# A nanobody against a stress responsive alpha/beta barrel protein

This site on the stress responsive alpha/beta barrel protein from Burkholderiales mixes nonpolar side chains, charges and exposed backbone across a helix, a loop and a strand. A binder must cover the nonpolar surface without burying polar groups that lack partners.

Target sequence: MFSHTVLLKFTRSDEDFFKQIRDYTERMRAECDGVKELHFVQNESSRSSGFTHGFITSFVDEAAHDRYQNVPVHIELKQYMMPHVSDLVVLDSTIS

Starting nanobody: QVQLVESGGGLVQAGGSLRLSCAASGSISSSYLTGWYRQAPGKQRELVATIFDDGPGLYADSVKGRFTISRDNAKNTVYLQMNSLKPEDTAVYYCRHVTLRGRRLSSYWGQGTQVTVSS

Here is the predicted structure of the unmutated complex.
């Protein structure tokens, strides 16, 4: 199993922005093979270091993650949200 | 070390044109994205245009069809061609370079250049 977790600081906070990101997430679940988990979540911790949201994702293997990174809907999501991201941190791990 | 220098701002009459430049100095290989943002007095900073590495230019609805973002990799410079300018385009314009390597985001901002569009 390949785990891919992303924490993000967004500079937009309007609900229309987050609704659009959730729509992309639903489309990715429908269109991508080998996805085990795919969640866009608000950070509920007081120990967040200012990271407001995250993607919690897992894949059957690293190859599935690589395919996910290159599907058109994922490219559209990145083009939509990344201009509004001030910081991010990625944790990638292979879990045996 | 990366420093960004914006230029090309100024005072122009409505309907006129300006070309903004964002020149990167120092050692930078390539940007994941470069964006132009603007902030008018009393308003929040807003995205105007974005260009991704090997991607097309993308635009805010308010400037679509009037503004064009482009890149000259040989000069390490990104341009914003602003045509059919309106008083509503009056703002300080900021250039932002974003690098995303090894799962790390780094963001660099210029000091800003003033654009003033008179009626």
């Amino acid at each position: 199993m390949f785990s891919h977790t992303v924490l993000l600081k967004f500079t937009r906070s309007d609900e229309d922005f987050f609704k659009q990101i959730r729509d992309y997430t639903e489309r990715m679940r429908a269109e991508c093979d080998g996805v085990k988990e795919l969640h866009f979540v608000q950070n509920e911790s007081s120990r967040s270091s200012g990271f407001t949201h995250g993607f919690i994702t897992s894949f059957v293997d690293e190859a599935a993650h690589d395919r996910y990174q290159n599907v058109p809907v994922h490219i559209e999501l990145k083009q939509y949200m990344m201009p509004h991201v001030s910081d991010l941190v990625v944790l990638d791990s292979t879990i045996s | 070390q990366v420093q960004l220098v914006e230029s090309g701002g100024g005072l122009v009459q409505a309907g006129g044109s300006l070309r903004l430049s964002c020149a990167a100095s120092g050692s930078i290989s390539s940007s994941y994205l470069t964006g132009w943002y603007r902030q008018a007095p009393g308003k929040q900073r807003e995205l105007v245009a974005t260009i991704f590495d090997d991607g097309p230019g993308l635009y805010a609805d308010s400037v679509k069809g009037r503004f064009t973002i482009s890149r000259d990799n040989a000069k390490n410079t990104v341009y914003l061609q602003m045509n059919s300018l309106k008083p509503e385009d009056t703002a300080v314009y900021y250039c932002r370079h974003v690098t995303l390597r090894g799962r790390r985001l780094s963001s660099y901002w210029g000091q800003g250049t003033q654009v003033t569009v008179s009626s």

All structures here are models, and every effect on binding is predicted from them rather than measured. Numbering is sequential, not an antibody scheme. Replacements are always in the nanobody, and each design is compared with the parent sequence, the best so far.

Initially, the nanobody's CDR1, CDR2 and framework gather around target Gln79, Met82, Pro83 and His84. Its Tyr37 and Arg96 hydrogen-bond to the target backbone, while CDR3 reaches target Leu88, Val90 and Asp92.

## Leu100Ile/Leu105Tyr

This pair is predicted to be strongly deleterious. Both CDR3 leucines rest against target Leu88 in the parent sequence, but the design has no reliable binding geometry. Isoleucine's branching or tyrosine's bulk may disturb that fit. The parent sequence stays.

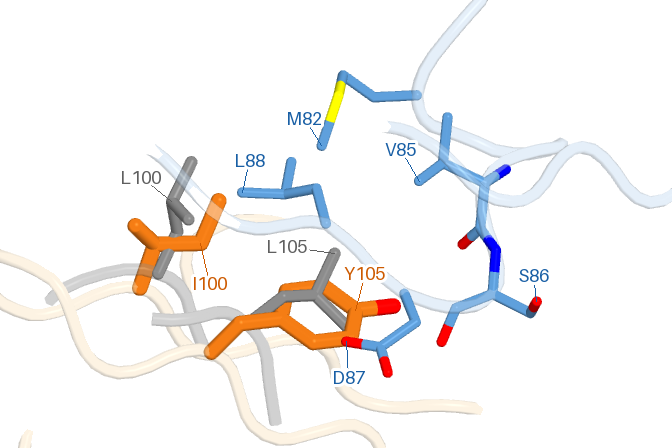
Leu100Ile/Leu105Tyr is laid onto the parent pose near target Met82 and Leu88, with old side chains gray, new ones orange and target residues blue. Dashes in these pictures mark polar contacts in a single prediction; the discussion ignores those that don't recur across predictions.

## Leu58Ala/Arg96Asn/Arg103Glu/Leu105Phe

The predicted effect is deleterious, and these replacements are dropped. No dependable pose emerges. Asparagine may be too short for Arg96's hydrogen bonds to the backbone of target Pro83 and Val85, and glutamate could repel target Asp92, Arg103's salt-bridge partner. The design also enlarges a contact with target Leu88 and trims a marginal one with target Gln79, so the cause is unresolved.

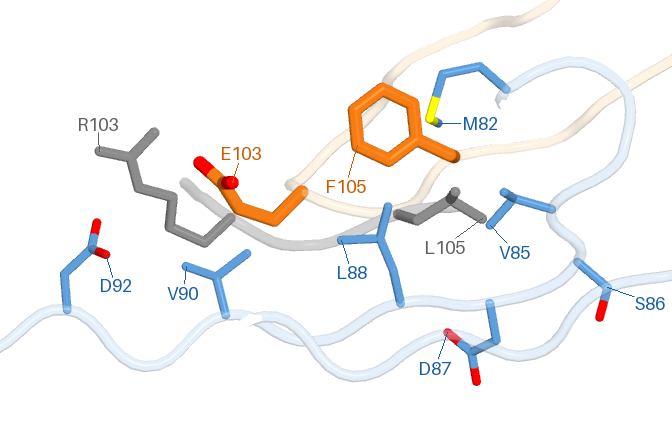
Arg103Glu and Leu105Phe are shown with target Leu88, Val90 and Asp92.

## Phe52Thr/Leu105Val

Together these are predicted to be neutral, leaving the parent sequence in place. In CDR2, Thr52 keeps phenylalanine's contact with target Gln79 but not Pro83, while Val105 still meets target Leu88. The pose shifts: target Met82 loses the nanobody's Tyr32 and Leu33 but gains Val98 and a hydrogen bond from Arg96 to its backbone. This rearrangement may compensate for the smaller side chains.

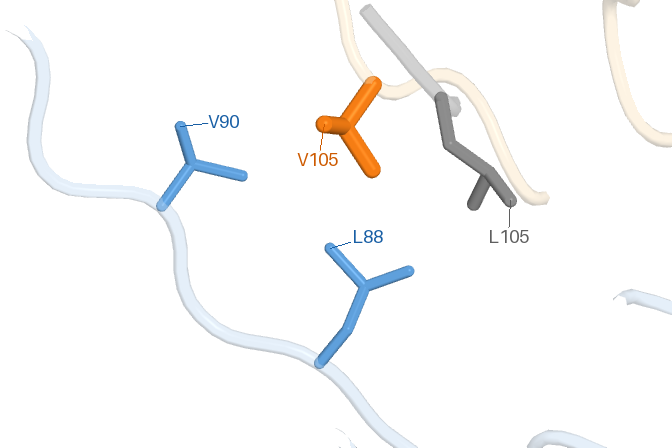
Leu105Val is shown near target Leu88 and Val90, with the old binder laid onto the new pose.

## Arg96His/Leu105Ser

A strongly deleterious effect is predicted, and neither replacement is kept. The modeled placement becomes uncertain. Histidine lacks arginine's reach toward the target backbone, and serine offers target Leu88 little nonpolar surface, so either could be responsible.

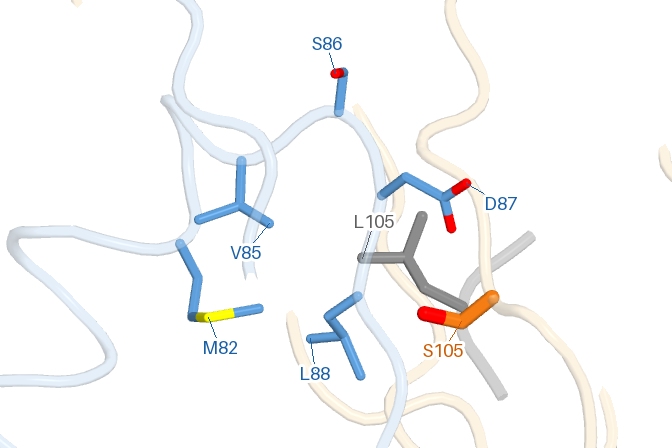
Leu105Ser is shown beside target residues Val85 through Leu88.

## Thr50Val/Leu100Tyr

This design is predicted to be deleterious and is set aside. Val50 in CDR2 preserves threonine's contact with target Pro83, whereas Tyr100 only grazes target Met82 and Leu88, where leucine sat against Leu88. Tyrosine's hydroxyl may suit this nonpolar patch poorly, although losing the hydroxyl at position 50 could also matter.

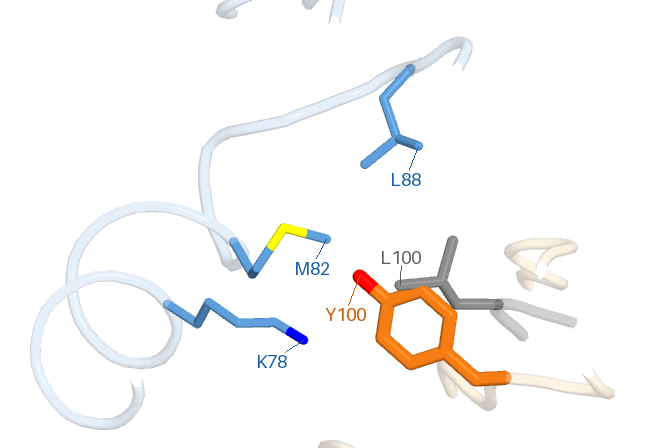
Leu100Tyr is shown with target Lys78, Met82 and Leu88.

## Leu33Trp/Leu58Thr

These replacements are predicted to be strongly deleterious, so the parent sequence stands. Leu33 in CDR1 lies against target Met82 and Pro83, while Leu58 in CDR2 merely brushes target Gln79. The design yields no trustworthy pose, and crowding by tryptophan is a plausible but unconfirmed reason.

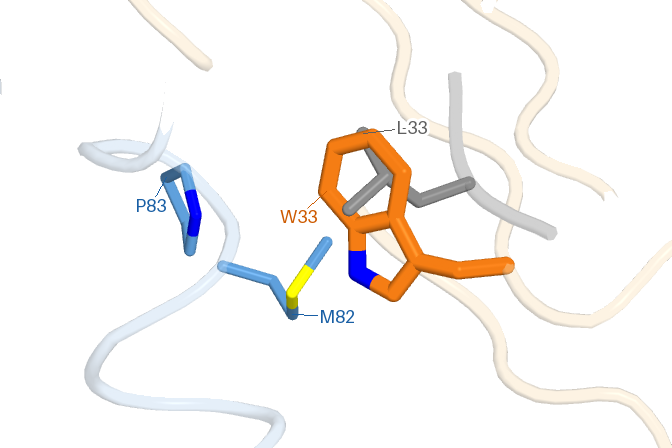
Leu33Trp is shown against target Met82 and Pro83.

## Leu100Phe/Arg103Leu

The pair is predicted to be beneficial and becomes the parent sequence. Phe100 maintains the contact with target Leu88, using a ring without tyrosine's hydroxyl. Leu103 gives up the salt bridge to target Asp92, stays against target Val90 and adds a backbone-to-backbone hydrogen bond with it. Elsewhere, the nanobody's Phe52 gains target Lys78 and Met82, and its Asp54 forms a salt bridge with Lys78. Closer pairing with the strand may outweigh the lost charge pair, but neither replacement can be credited alone.

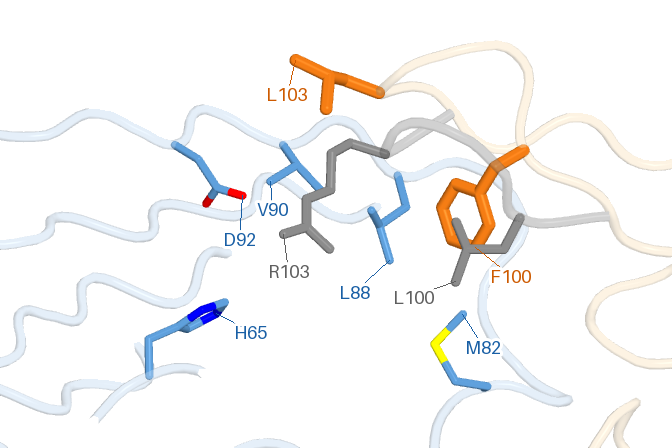
Leu100Phe/Arg103Leu is shown with target Met82, Leu88, Val90 and Asp92.

## Asp53Gly/Gly55Tyr

A beneficial effect is predicted for these CDR2 replacements, and both carry forward. Tyr55 reaches Ile75 on the target helix, where glycine made no lasting contact. Position 53 stays off the target before and after. The nanobody's Leu33 gains target Pro83, while Tyr32 and Asp54 lose target Lys78 and Phe52 loses target Met82. Covering Ile75 with a ring plausibly outweighs these losses, and Gly53 may help the loop adjust.

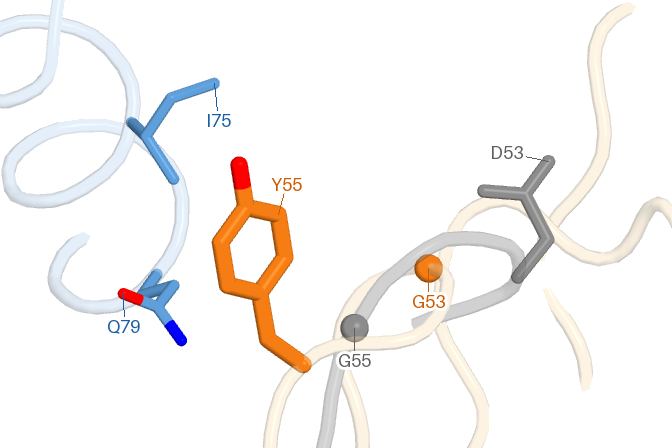
Asp53Gly/Gly55Tyr is shown near target Ile75 and Gln79.

## Arg96Gln/Leu105His

This combination is predicted to be strongly deleterious and is discarded. It has no well-defined pose. Glutamine is shorter than Arg96 and uncharged, which may weaken bonding to the target backbone. Histidine also adds polarity where Leu105 now contacts target Asp87 and Leu88 and pairs with the Leu88 backbone.

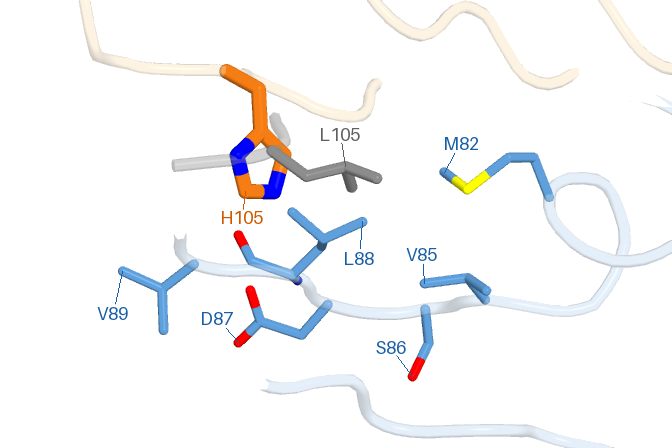
Leu105His is laid onto the parent pose beside target Asp87, Leu88 and Val89.

## Tyr32Met/Arg96Leu

The prediction is strongly deleterious, and the parent sequence is retained. No convincing complex is modeled. Leucine's side chain cannot donate hydrogen bonds to target Pro83 and Val85, and methionine removes the CDR1 ring that lies against target Met82. Every design replacing Arg96 loses a reliable pose, which implicates the arginine, although each includes other changes.

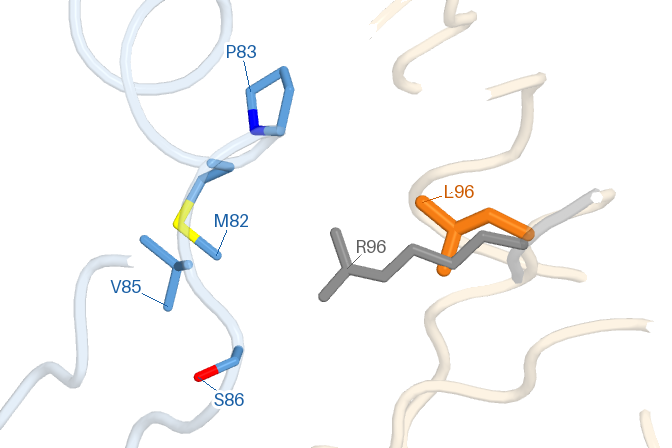
Arg96Leu is laid onto the parent pose near target Pro83 and Val85.

## Thr50Ser/Phe52Leu/Leu58Lys/Val98Ala

These four are predicted to be beneficial and enter the parent sequence. Leu52 keeps phenylalanine's contacts with target Lys78 and Gln79 and adds Met82, suggesting that a flexible aliphatic side chain fits the helix better. Ser50 still meets target Pro83, and Lys58 still meets target Gln79. Position 98 has no persistent contact in either form, and the nanobody's Arg104 loses target Val89. The gain belongs to the set as a whole.

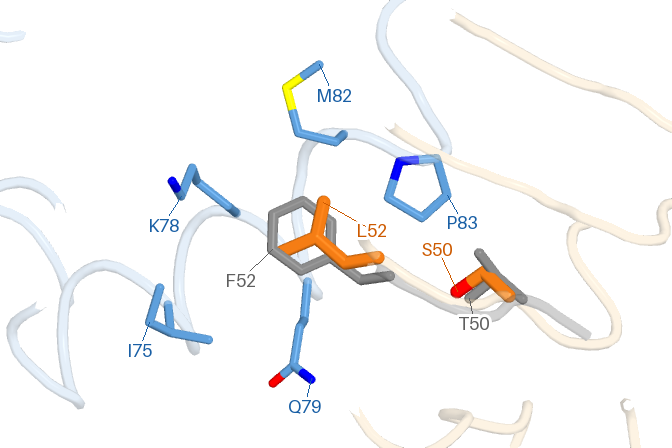
Thr50Ser and Phe52Leu are shown with target Lys78, Gln79, Met82 and Pro83.

## Leu52Trp/Arg104Tyr

Predicted to be strongly deleterious, this design is not adopted. Its pose is unreliable. Tryptophan may overfill Leu52's place against target Lys78, Gln79 and Met82, while tyrosine cannot reproduce the salt bridge from Arg104 in CDR3 to target Asp87.

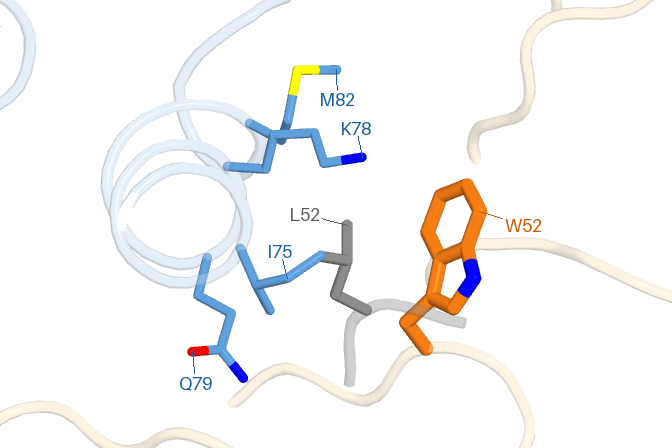
Leu52Trp is laid onto the parent pose near target Lys78, Gln79 and Met82.

## Thr99Ile/Ser106Ala

The predicted effect is neutral, and the parent sequence is unchanged. Neither CDR3 position holds a steady target contact before or after, so the added hydrophobicity probably has nothing to act on.

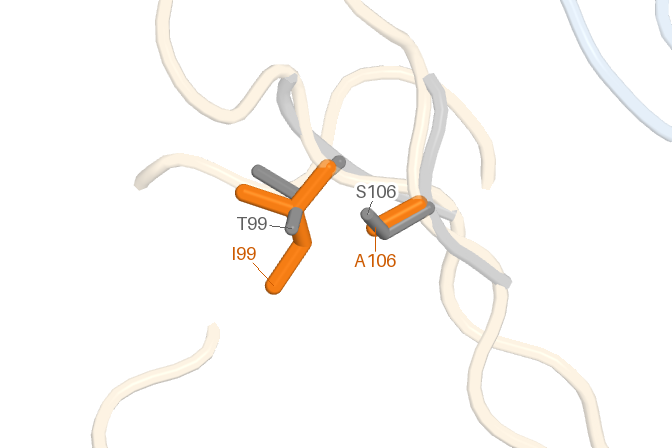
Thr99Ile/Ser106Ala is shown with no target residue close enough to draw.

## Tyr55Ala/Lys58Leu

This pair is predicted to be deleterious and is left out. Ala55 loses tyrosine's contact with target Ile75 and only skims Gln79. Leu58 meets target Gln79 more faintly than lysine does, and the nanobody's Leu33 loses target Met82. The result supports a role for Tyr55, though position 58 may contribute.

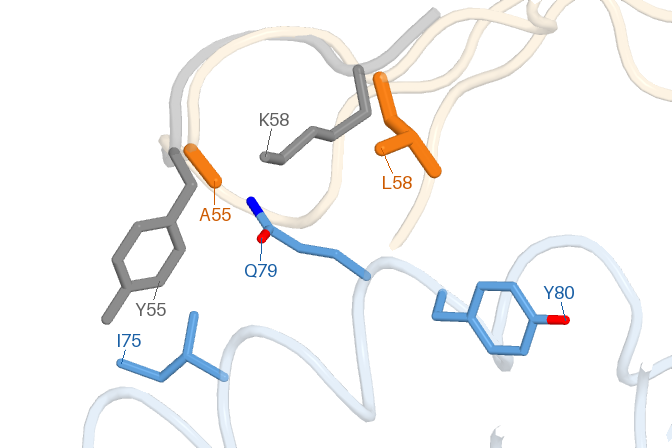
Tyr55Ala/Lys58Leu is shown with target Ile75, Gln79 and Tyr80.

## Leu52Asn/Leu103Gly

A strongly deleterious outcome is predicted, so both leucines stay. Asn52 retains target Gln79 but loses Lys78 and Met82. Gly103 loses both the side-chain contact and the backbone hydrogen bond with target Val90. The nanobody's Leu105 also loses its backbone bond to target Leu88, and Leu33 loses target Met82. The design appears to loosen its hold on helix and strand together.

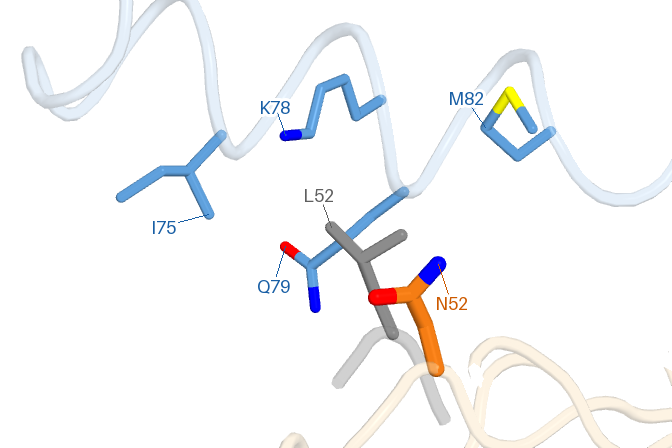
Leu52Asn is shown beside target Lys78, Gln79 and Met82.

## Leu105Val/Ser107Leu

These CDR3 replacements are predicted to be strongly deleterious and are not kept. Val105 still contacts target Leu88 but loses the backbone hydrogen bond, while Leu107 presses against target Ser86, which serine only grazes. The nanobody's Pro56 gains a backbone hydrogen bond to target Gln79, but Leu52 loses target Met82, Phe100 loses target Leu88, and Arg96 loses its bond to target Pro83. Valine is tolerated earlier alongside Phe52Thr, so the cost may come from Leu107 or from the changed surroundings.

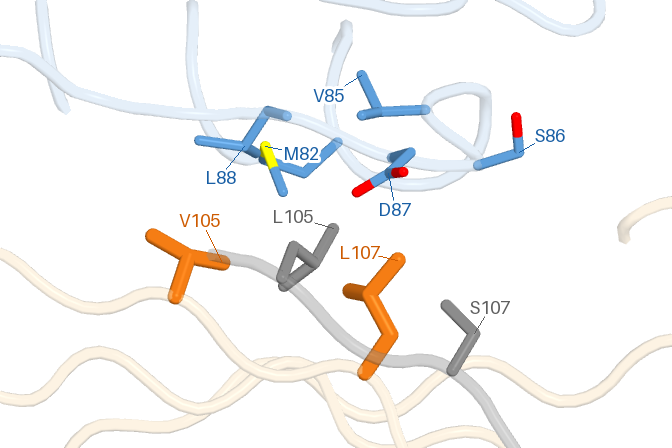
Leu105Val/Ser107Leu is shown with target Ser86, Asp87 and Leu88.

## The resulting nanobody

The best design carries Thr50Ser/Phe52Leu/Asp53Gly/Gly55Tyr/Leu58Lys/Val98Ala/Leu100Phe/Arg103Leu. It is predicted to bind far better than the starting nanobody, with a confidently modeled interface.

Final sequence: QVQLVESGGGLVQAGGSLRLSCAASGSISSSYLTGWYRQAPGKQRELVASILGDYPGKYADSVKGRFTISRDNAKNTVYLQMNSLKPEDTAVYYCRHATFRGLRLSSYWGQGTQVTVSS

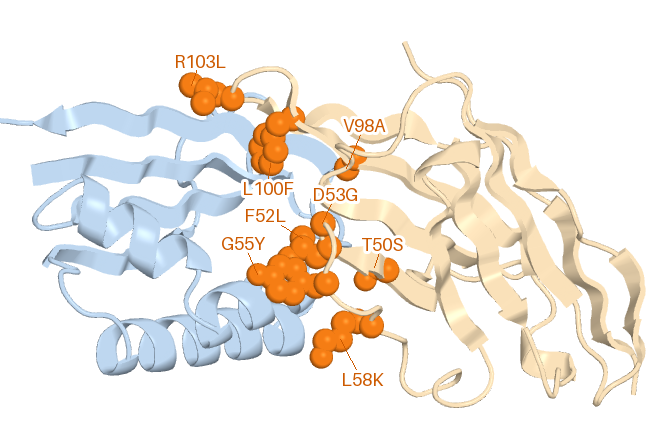
The final complex shows the target in pale blue, the nanobody in pale orange and side chains that differ from the start as orange spheres.

## What this target wants from a binder

At the target's Met82–Val85 segment, the predictions favor nonpolar cover combined with donors for the backbone. The nanobody's Tyr32, Leu33, Leu47 and Ser50 supply the cover, and Tyr37 and the long, charged Arg96 supply the hydrogen bonds.

On the helix, they favor an aromatic residue at nanobody position 55 for target Ile75, a medium aliphatic one at 52 for target Lys78, Gln79 and Met82, and lysine at 58 beside target Gln79. On the strand, they favor Phe100 and Leu105 against target Leu88 and Leu103 against target Val90, with both leucines making backbone hydrogen bonds and Arg104 pairing with target Asp87. The salt bridges to target Asp92 and Lys78 appear dispensable.

The predictions argue against replacing the nanobody's Arg96, placing tryptophan at 33 or 52, using polar or aromatic residues at 105, or stripping the side chain from 55 or 103. Because replacements are always tested in combination, each preference for a single position remains an inference.